Mutating a minibinder against a nucleoside diphosphate kinase regulator

The target is the nucleoside diphosphate kinase regulator from Alphaproteobacteria.

Target sequence: MEIKMTQGAGTFKKPVIYVTDTDYEVLSRLSDVGGGASAGARLLADELDRAVKVRVDHADAFVTIGSHVKFRDVSNGQVKDVQLVLPKDADINAGRISVLTPVGASLIGLTTNARVQWSGAGMRKREMEILSIEDPKMVA

Starting binder sequence: SETFEDVADWNLAPASHEAEEAAARSPELARMWERFQRELRALAREFRRRGIAVTPETEAYFRELTVQFLEEIRRKLAQ

This is the structural model for those sequences.
């Protein structure tokens, strides 16, 4: 039963993403900033066109603005732990990645065990597998 | 296993939004972003060629270079 679960080179279809109404409004405005000059903004805009709007109490955990996400880079087995944030809050030293980067835009709205591919400029495609999602608690 | 090229990519990816936004506003900043990407990748290839190990310390070095680059971008935008 392996055949239907393997994708050809680079034709992987993205899963639907889950967003709350509040996050949808925020992400929509962000995707328009700078006229969509960045690859992440363009990707985010495309993802929002297929987003499923849900309430915060949706049964499955999903990546939101502020989520701590642990994922595996499938190509090398490396596990990364990042927090998705708004651009103004990005901080590489703290592991805070903007939702407007290609990697950040690729993670938003995904559930645990989802697989997604992304690529940066001049890079091979990378495949990531979501291992865990923790929402920010009452962070000041 | 992780390579220094992976380390470079993982620093460039989180930096790309801010750097691309700056590049769109200024040809000088666009050239700085392009040069930084090229130089960081060249450094990664050199570390691999020399057999330097990927460790938390060498990853932190790449991260520090990226943070310094973003700080310089911000300074130039503030002028």
């Amino acid at each position: 039963m392996e055949i239907k679960m393997t994708q050809g080179a680079g034709t992987f279809k993205k899963p639907v993403i889950y967003v709350t109404d509040t996050d949808y409004e925020v992400l929509s405005r962000l995707s328009d900033v700078g006229g969509g000059a960045s690859a992440g903004a363009r990707l985010l805009a495309d993802e929002l066109d297929r987003a499923v709007k849900v309430r915060v109490d949706h049964a499955d955990a999903f990546v939101t603005i502020g989520s701590h996400v642990k994922f595996r880079d499938v190509s090398n087995g490396q596990v990364k732990d990042v927090q998705l944030v708004l651009p103004k809050d990005a901080d590489i030293n703290a592991g805070r990645i903007s939702v407007l980067t290609p990697v950040g835009a690729s993670l938003i709205g995904l559930t645990t065990n989802a697989r997604v591919q992304w690529s940066g400029a001049g890079m091979r495609k990378r495949e990531m597998e979501i291992l865990s999602i923790e929402d920010p608690k009452m962070v000041a | 296993s992780e390579t220094f090229e992976d380390v470079a990519d993982w620093n460039l990816a989180p930096a790309s939004h801010e750097a691309e936004e700056a590049a769109a506003r200024s040809p000088e900043l666009a050239r700085m972003w392009e040069r930084f990407q090229r130089e960081l990748r060249a450094l990664a290839r050199e570390f691999r060629r020399r057999g330097i190990a990927v460790t938390p310390e060498t990853e932190a070095y790449f991260r520090e270079l990226t943070v310094q680059f973003l700080e310089e971008i911000r300074r130039k935008l503030a002028q």

The structures here are computed, so every effect on binding is a prediction, not a measurement.

Problem: The first trial changes binder Arg41 to Trp and Val67 to Tyr. Arg41 hydrogen-bonds to the backbone of target Ala121, and Val67 grazes target Asn93. Is the pair beneficial, detrimental or neutral?

Solution: Detrimental, by prediction, so the starting design remains the incumbent. No reliable bound structure emerges; the two large rings may be hard to accommodate.

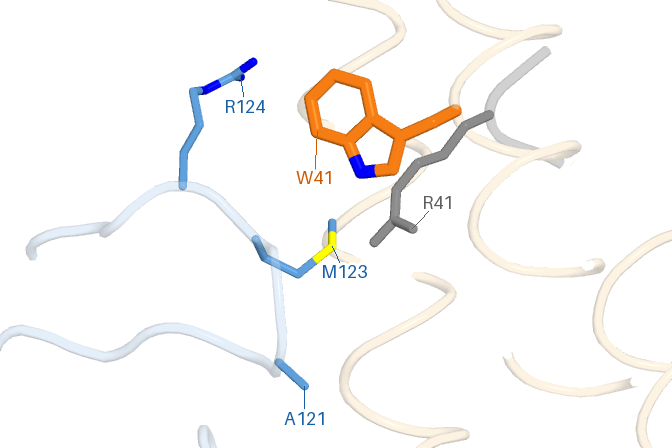
Binder Arg41 to Trp, with the old side chain gray, the new one orange, and target Ala121, Met123 and Arg124 blue. In every panel, a dashed line is a polar contact in that particular model; a bond that most other predictions lack is treated as absent in the text.

Problem: Binder Ala13 rests against target Trp118, while Arg41 bonds to the target backbone. Do Ala13 to Lys and Arg41 to Lys damage binding?

Solution: They do; predicted binding suffers badly, and the binder's placement becomes uncertain. A long, charged lysine may be unwelcome against the tryptophan, though either mutation could be responsible.

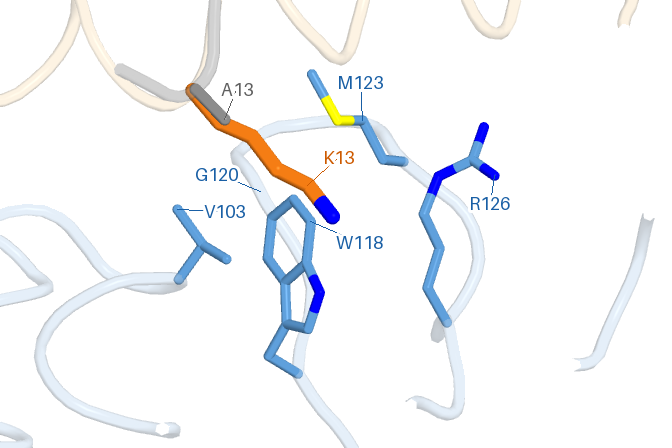
Ala13 to Lys, overlaid on the earlier pose, near target Val103, Trp118 and Met123.

Problem: Binder Glu21, in helix 1, has no steady partner, and Arg41, in helix 2, bonds to target Ala121. Do Glu21 to Met and Arg41 to Tyr improve binding, or are they a liability?

Solution: They improve predicted binding, and both are carried forward. Met21 settles against target Gly34, Tyr41 brushes target Gly122 and Met123, and binder Trp10 gains a hydrogen bond to target Asp73. Flexible, nonpolar methionine plausibly suits the backbone left exposed at a glycine.

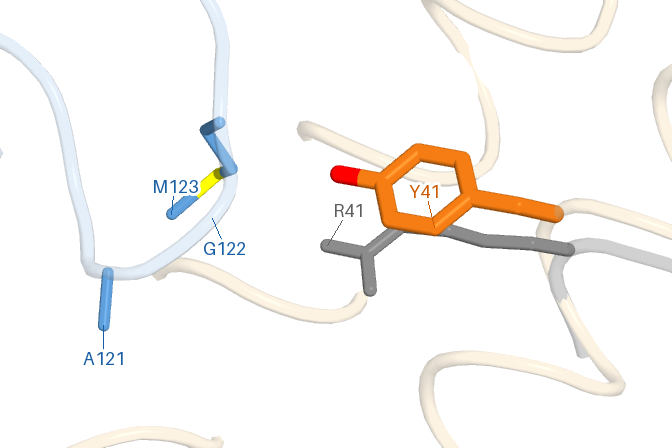
Arg41 to Tyr beside target Ala121, Gly122 and Met123.

Problem: Binder Pro27, in helix 2, and Ala53, in a loop, make no lasting target contact. If we change Pro27 to Gly and Ala53 to Pro, do we lose affinity?

Solution: No, predicted affinity is kept, and the incumbent stays. Neither new residue engages the target, which probably explains the tolerance.

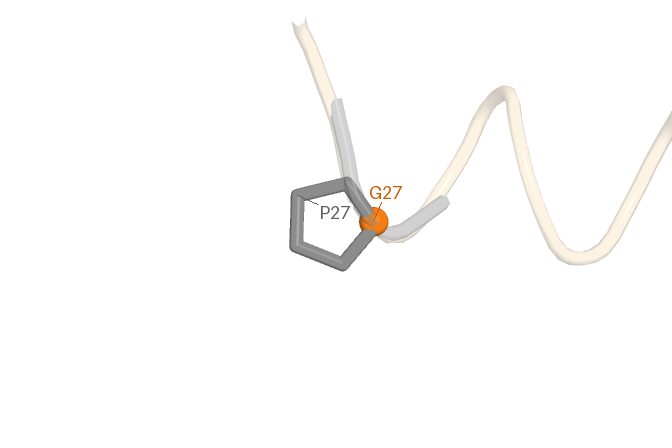
Pro27 to Gly, with no target residue close enough to draw.

Problem: Binder Tyr41 skims target Gly122 and Met123, and Glu64, in helix 3, has no steady partner. Would Tyr41 to Arg and Glu64 to Arg make the binder better?

Solution: Probably not; it looks unchanged. Arg41 only grazes the same loop, and Arg64 finds no partner. This hints that the earlier gain owes more to Met21 than to Tyr41.

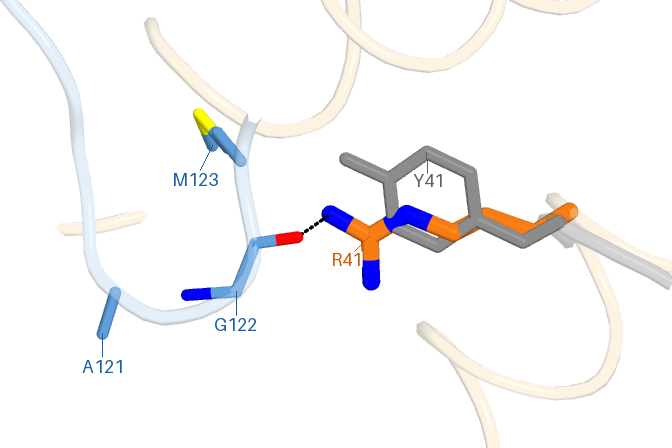
Tyr41 to Arg beside target Ala121, Gly122 and Met123.

Problem: In helix 3, binder Arg63 lies against target Ile92 and hydrogen-bonds to target Asn93, which Val67 brushes. Which label fits Arg63 to Lys with Val67 to Asp: beneficial, detrimental or neutral?

Solution: Strongly detrimental in the prediction, with no dependable complex. Lysine keeps the charge but may miss arginine's reach and flat hydrogen-bonding tip; aspartate could also unsettle the helix.

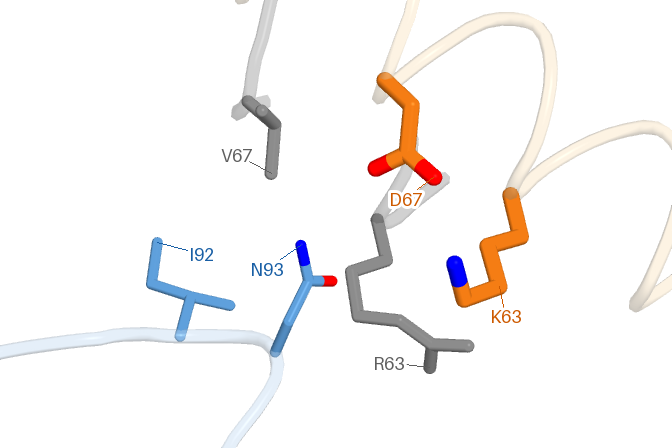
Arg63 to Lys and Val67 to Asp, overlaid on the earlier pose, near target Ile92 and Asn93.

Problem: Binder Glu2 touches target Gln78 and forms a salt bridge with target Lys80, while Arg63 holds target Ile92 and Asn93. Do Glu2 to Asn and Arg63 to Asp damage binding?

Solution: They do; computed binding suffers severely, leaving no trustworthy pose. Asparagine cannot form the salt bridge, and aspartate is probably too short to replace arginine.

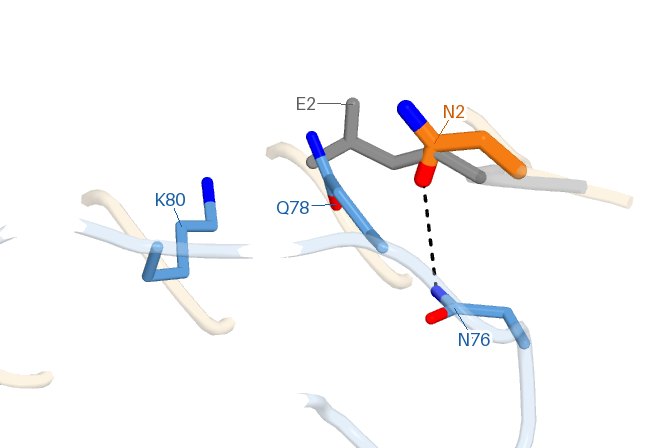
Glu2 to Asn near target Asn76, Gln78 and Lys80.

Problem: Binder Asp9 meets target Met123 and forms a salt bridge with target Arg126, and Ala24 grazes target Ala37. Are Asp9 to Ile and Ala24 to Ile an improvement or a liability?

Solution: A large predicted liability. The complex is too uncertain to read, but leaving the target's arginine without this acidic partner may contribute.

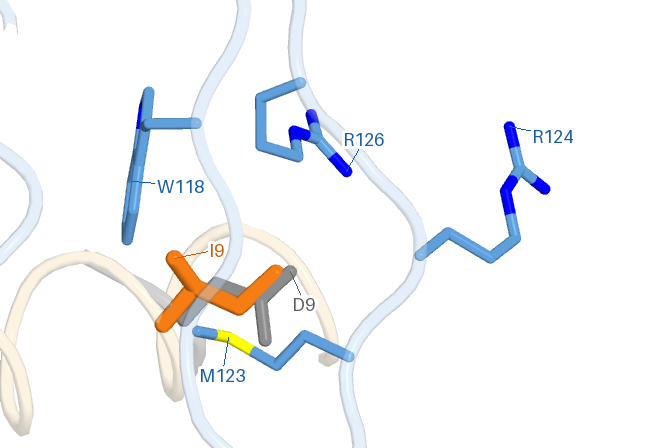
Asp9 to Ile near target Trp118, Met123 and Arg126.

Problem: Binder Ala15 and Val67 lightly touch target Ile92 and Asn93, respectively. If we change Ala15 to Lys and Val67 to Tyr, do we lose affinity?

Solution: Yes, expected affinity falls sharply, without a clear pose. Both trials containing Tyr67 lose ground, so bulk there is suspect, though untested alone.

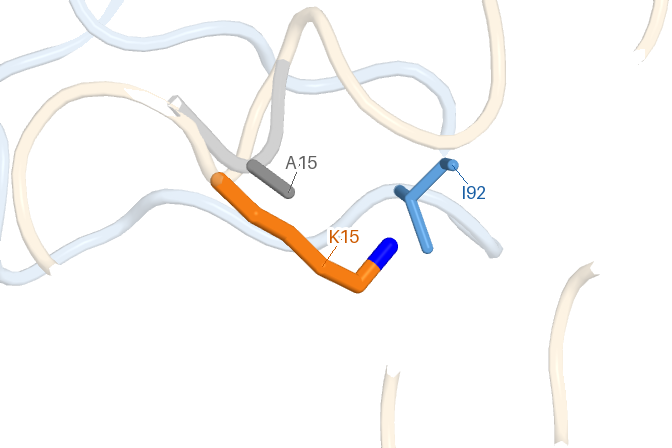
Ala15 to Lys beside target Ile92.

Problem: Binder Glu2 and Asp9 pair with target Lys80 and Arg126. Would Glu2 to Ala and Asp9 to Met make the binder better?

Solution: Probably not; it looks worse. Met9 lies against target Trp118, Gly120 and Arg126, while Ala2 just reaches target Asn76 and Gln78. Binder Asp6 also sits near the like-charged target Asp73. The new packing apparently cannot repay the lost salt bridges.

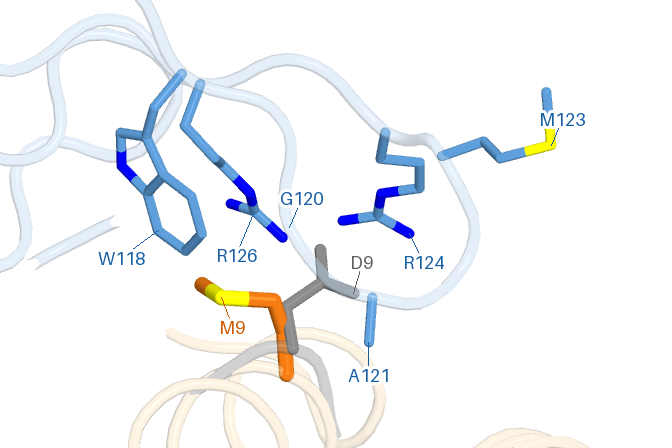
Asp9 to Met among target Trp118, Gly120, Met123 and Arg126.

Problem: Binder Tyr41 brushes target Gly122 and Met123, and Arg63 engages target Ile92 and Asn93. Is Tyr41 to Glu with Arg63 to Phe beneficial, detrimental or neutral?

Solution: Highly detrimental, as modelled, and no convincing complex forms. Phenylalanine offers nonpolar surface but no side-chain hydrogen bond for the asparagine, which may be part of the cost.

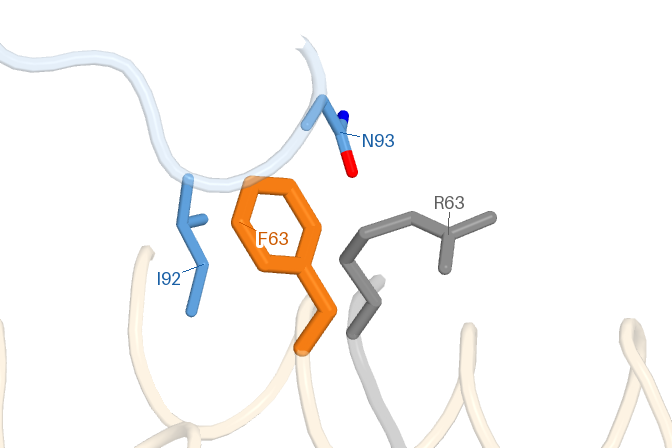
Arg63 to Phe beside target Ile92 and Asn93.

Problem: Binder Asp9 pairs with target Arg126, and Arg63 bonds to target Asn93. Do Asp9 to Tyr and Arg63 to Lys harm binding?

Solution: They do; predicted binding drops steeply, and the pose is unresolved. Losing the acid and shortening the base may loosen two separate anchors.

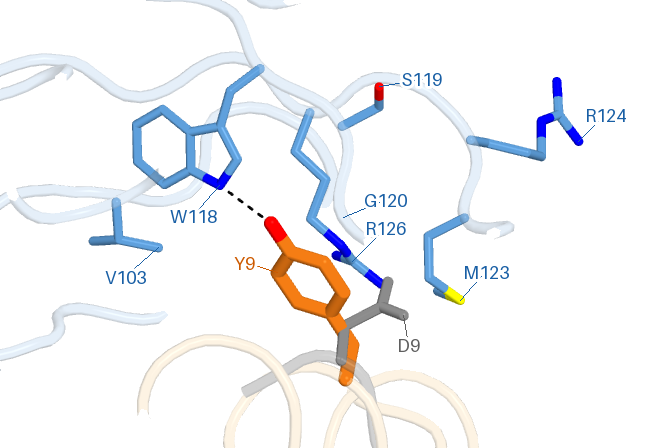
Asp9 to Tyr near target Trp118, Met123 and Arg126.

Problem: Binder Glu2 pairs with target Lys80, and Glu20 hydrogen-bonds to the backbone of target Ala39. Do Glu2 to His and Glu20 to Arg improve binding, or are they a liability?

Solution: They are predicted to be a serious liability, with no settled placement. Arginine cannot accept a backbone amide's hydrogen bond as glutamate can, which is one possible cause.

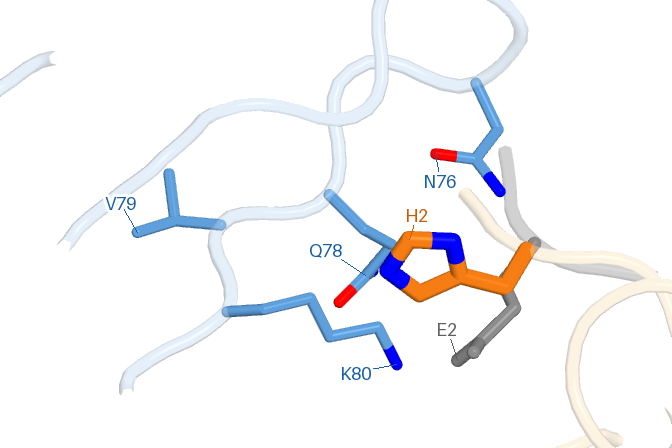
Glu2 to His, overlaid on the earlier pose, near target Asn76, Gln78 and Lys80.

Problem: Binder Ala15 grazes target Ile92, while Glu20 bonds to target Ala39. If we change Ala15 to Leu and Glu20 to Ser, do we lose affinity?

Solution: Yes, computed affinity falls. Leu15 presses against target Ile92, but Ser20 only brushes target Ala37, seemingly too short for the backbone bond. Binder Pro14 also loses contact with target Ile97, and binder Arg63 its bond to target Asn93.

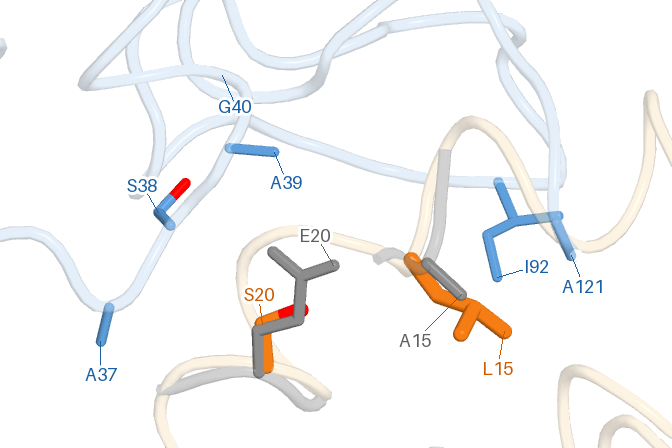
Glu20 to Ser and Ala15 to Leu, with target Ala37, Ser38, Ala39 and Ile92.

Problem: Binder Ala13 sits against target Trp118 and Met123, and Ala15 skims target Ile92. Would Ala13 to Ile and Ala15 to Ile make the binder better?

Solution: Probably not; it looks about the same, so neither is kept. Ile13 contacts target Val103 and Trp118, Ile15 has no steady partner, and gains and losses elsewhere may cancel. Position 13 seems to tolerate nonpolar bulk.

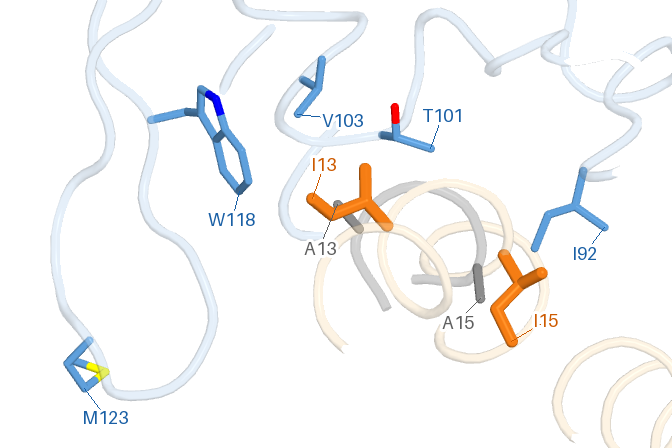
Ala13 to Ile and Ala15 to Ile, with target Ile92, Val103 and Trp118.

Problem: Binder Pro14, within helix 1, rests on target Ile92 and Ile97, while Glu64 has no steady contact. Is Pro14 to Leu with Glu64 to Arg beneficial, detrimental or neutral?

Solution: Beneficial, by a large predicted margin, and this becomes the incumbent. Leu14 meets the same isoleucines, binder Trp10 adds target Val82, and binder Met21 adds target Val33, although Trp10's bond to target Asp73 is among the contacts lost. Arg64 remains unengaged and appeared in a neutral trial, making Leu14 the likelier cause, though it is not isolated. Leucine may fit the greasy patch better while restoring the helical hydrogen bond that proline cannot donate.

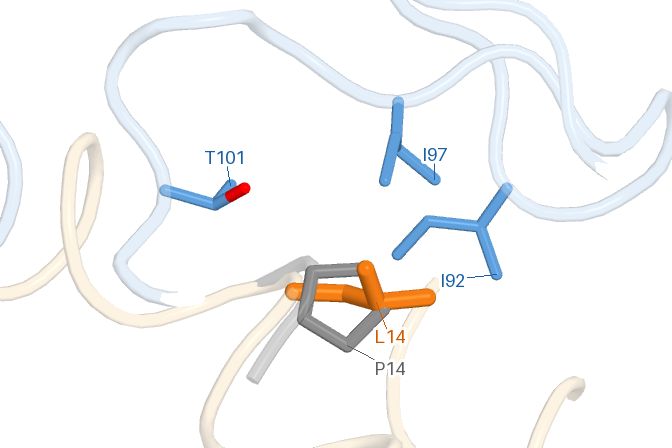
Pro14 to Leu beside target Ile92, Ile97 and Thr101.

Problem: Binder Glu2 contacts target Gln78 and Lys80, and Leu70 grazes target Ile92. Do Glu2 to Leu and Leu70 to Ile damage binding?

Solution: They don't; modelled binding is stable, and the incumbent stays. Leu2 still lies against target Gln78, Ile70 keeps the light touch, and binder Glu59 gains a hydrogen bond to target Gln78. The salt bridge at position 2 appears dispensable here.

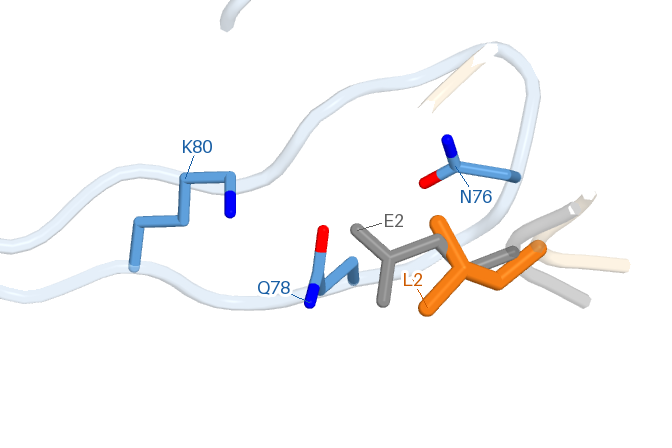
Glu2 to Leu near target Asn76, Gln78 and Lys80.

The best design carries Pro14 to Leu, Glu21 to Met, Arg41 to Tyr and Glu64 to Arg. It is predicted to bind far better than the start, with a confidently modelled interface.

Final sequence: SETFEDVADWNLALASHEAEMAAARSPELARMWERFQRELYALAREFRRRGIAVTPETEAYFRRLTVQFLEEIRRKLAQ

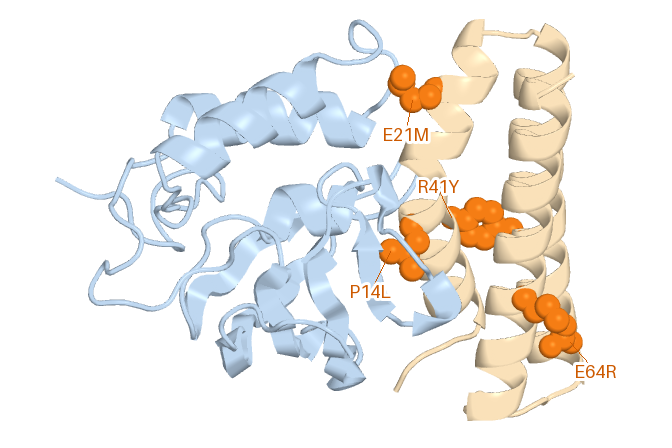
The whole final complex, with the target pale blue, the binder pale orange and the mutated side chains as orange spheres.

The predictions favor a binder whose first helix presents a nonpolar face: Trp10 against target Phe71, Val82 and Val103, alanine or isoleucine at 13 against target Trp118, leucine at 14 against target Ile92 and Ile97, and methionine at 21 against target Val33 and Gly34.

Around that face, the favored design places acids at 6 and 9 for target Arg126, histidine at 17 for target Ser38, glutamate at 20 for the backbone of target Ala39, and arginine at 63 for target Ile92 and Asn93. Because the mutations come in pairs, individual blame is tentative, but the predictions argue against replacing binder Asp9, Glu20 or Arg63, and against lysine at 13 or 15 and tyrosine or aspartate at 67.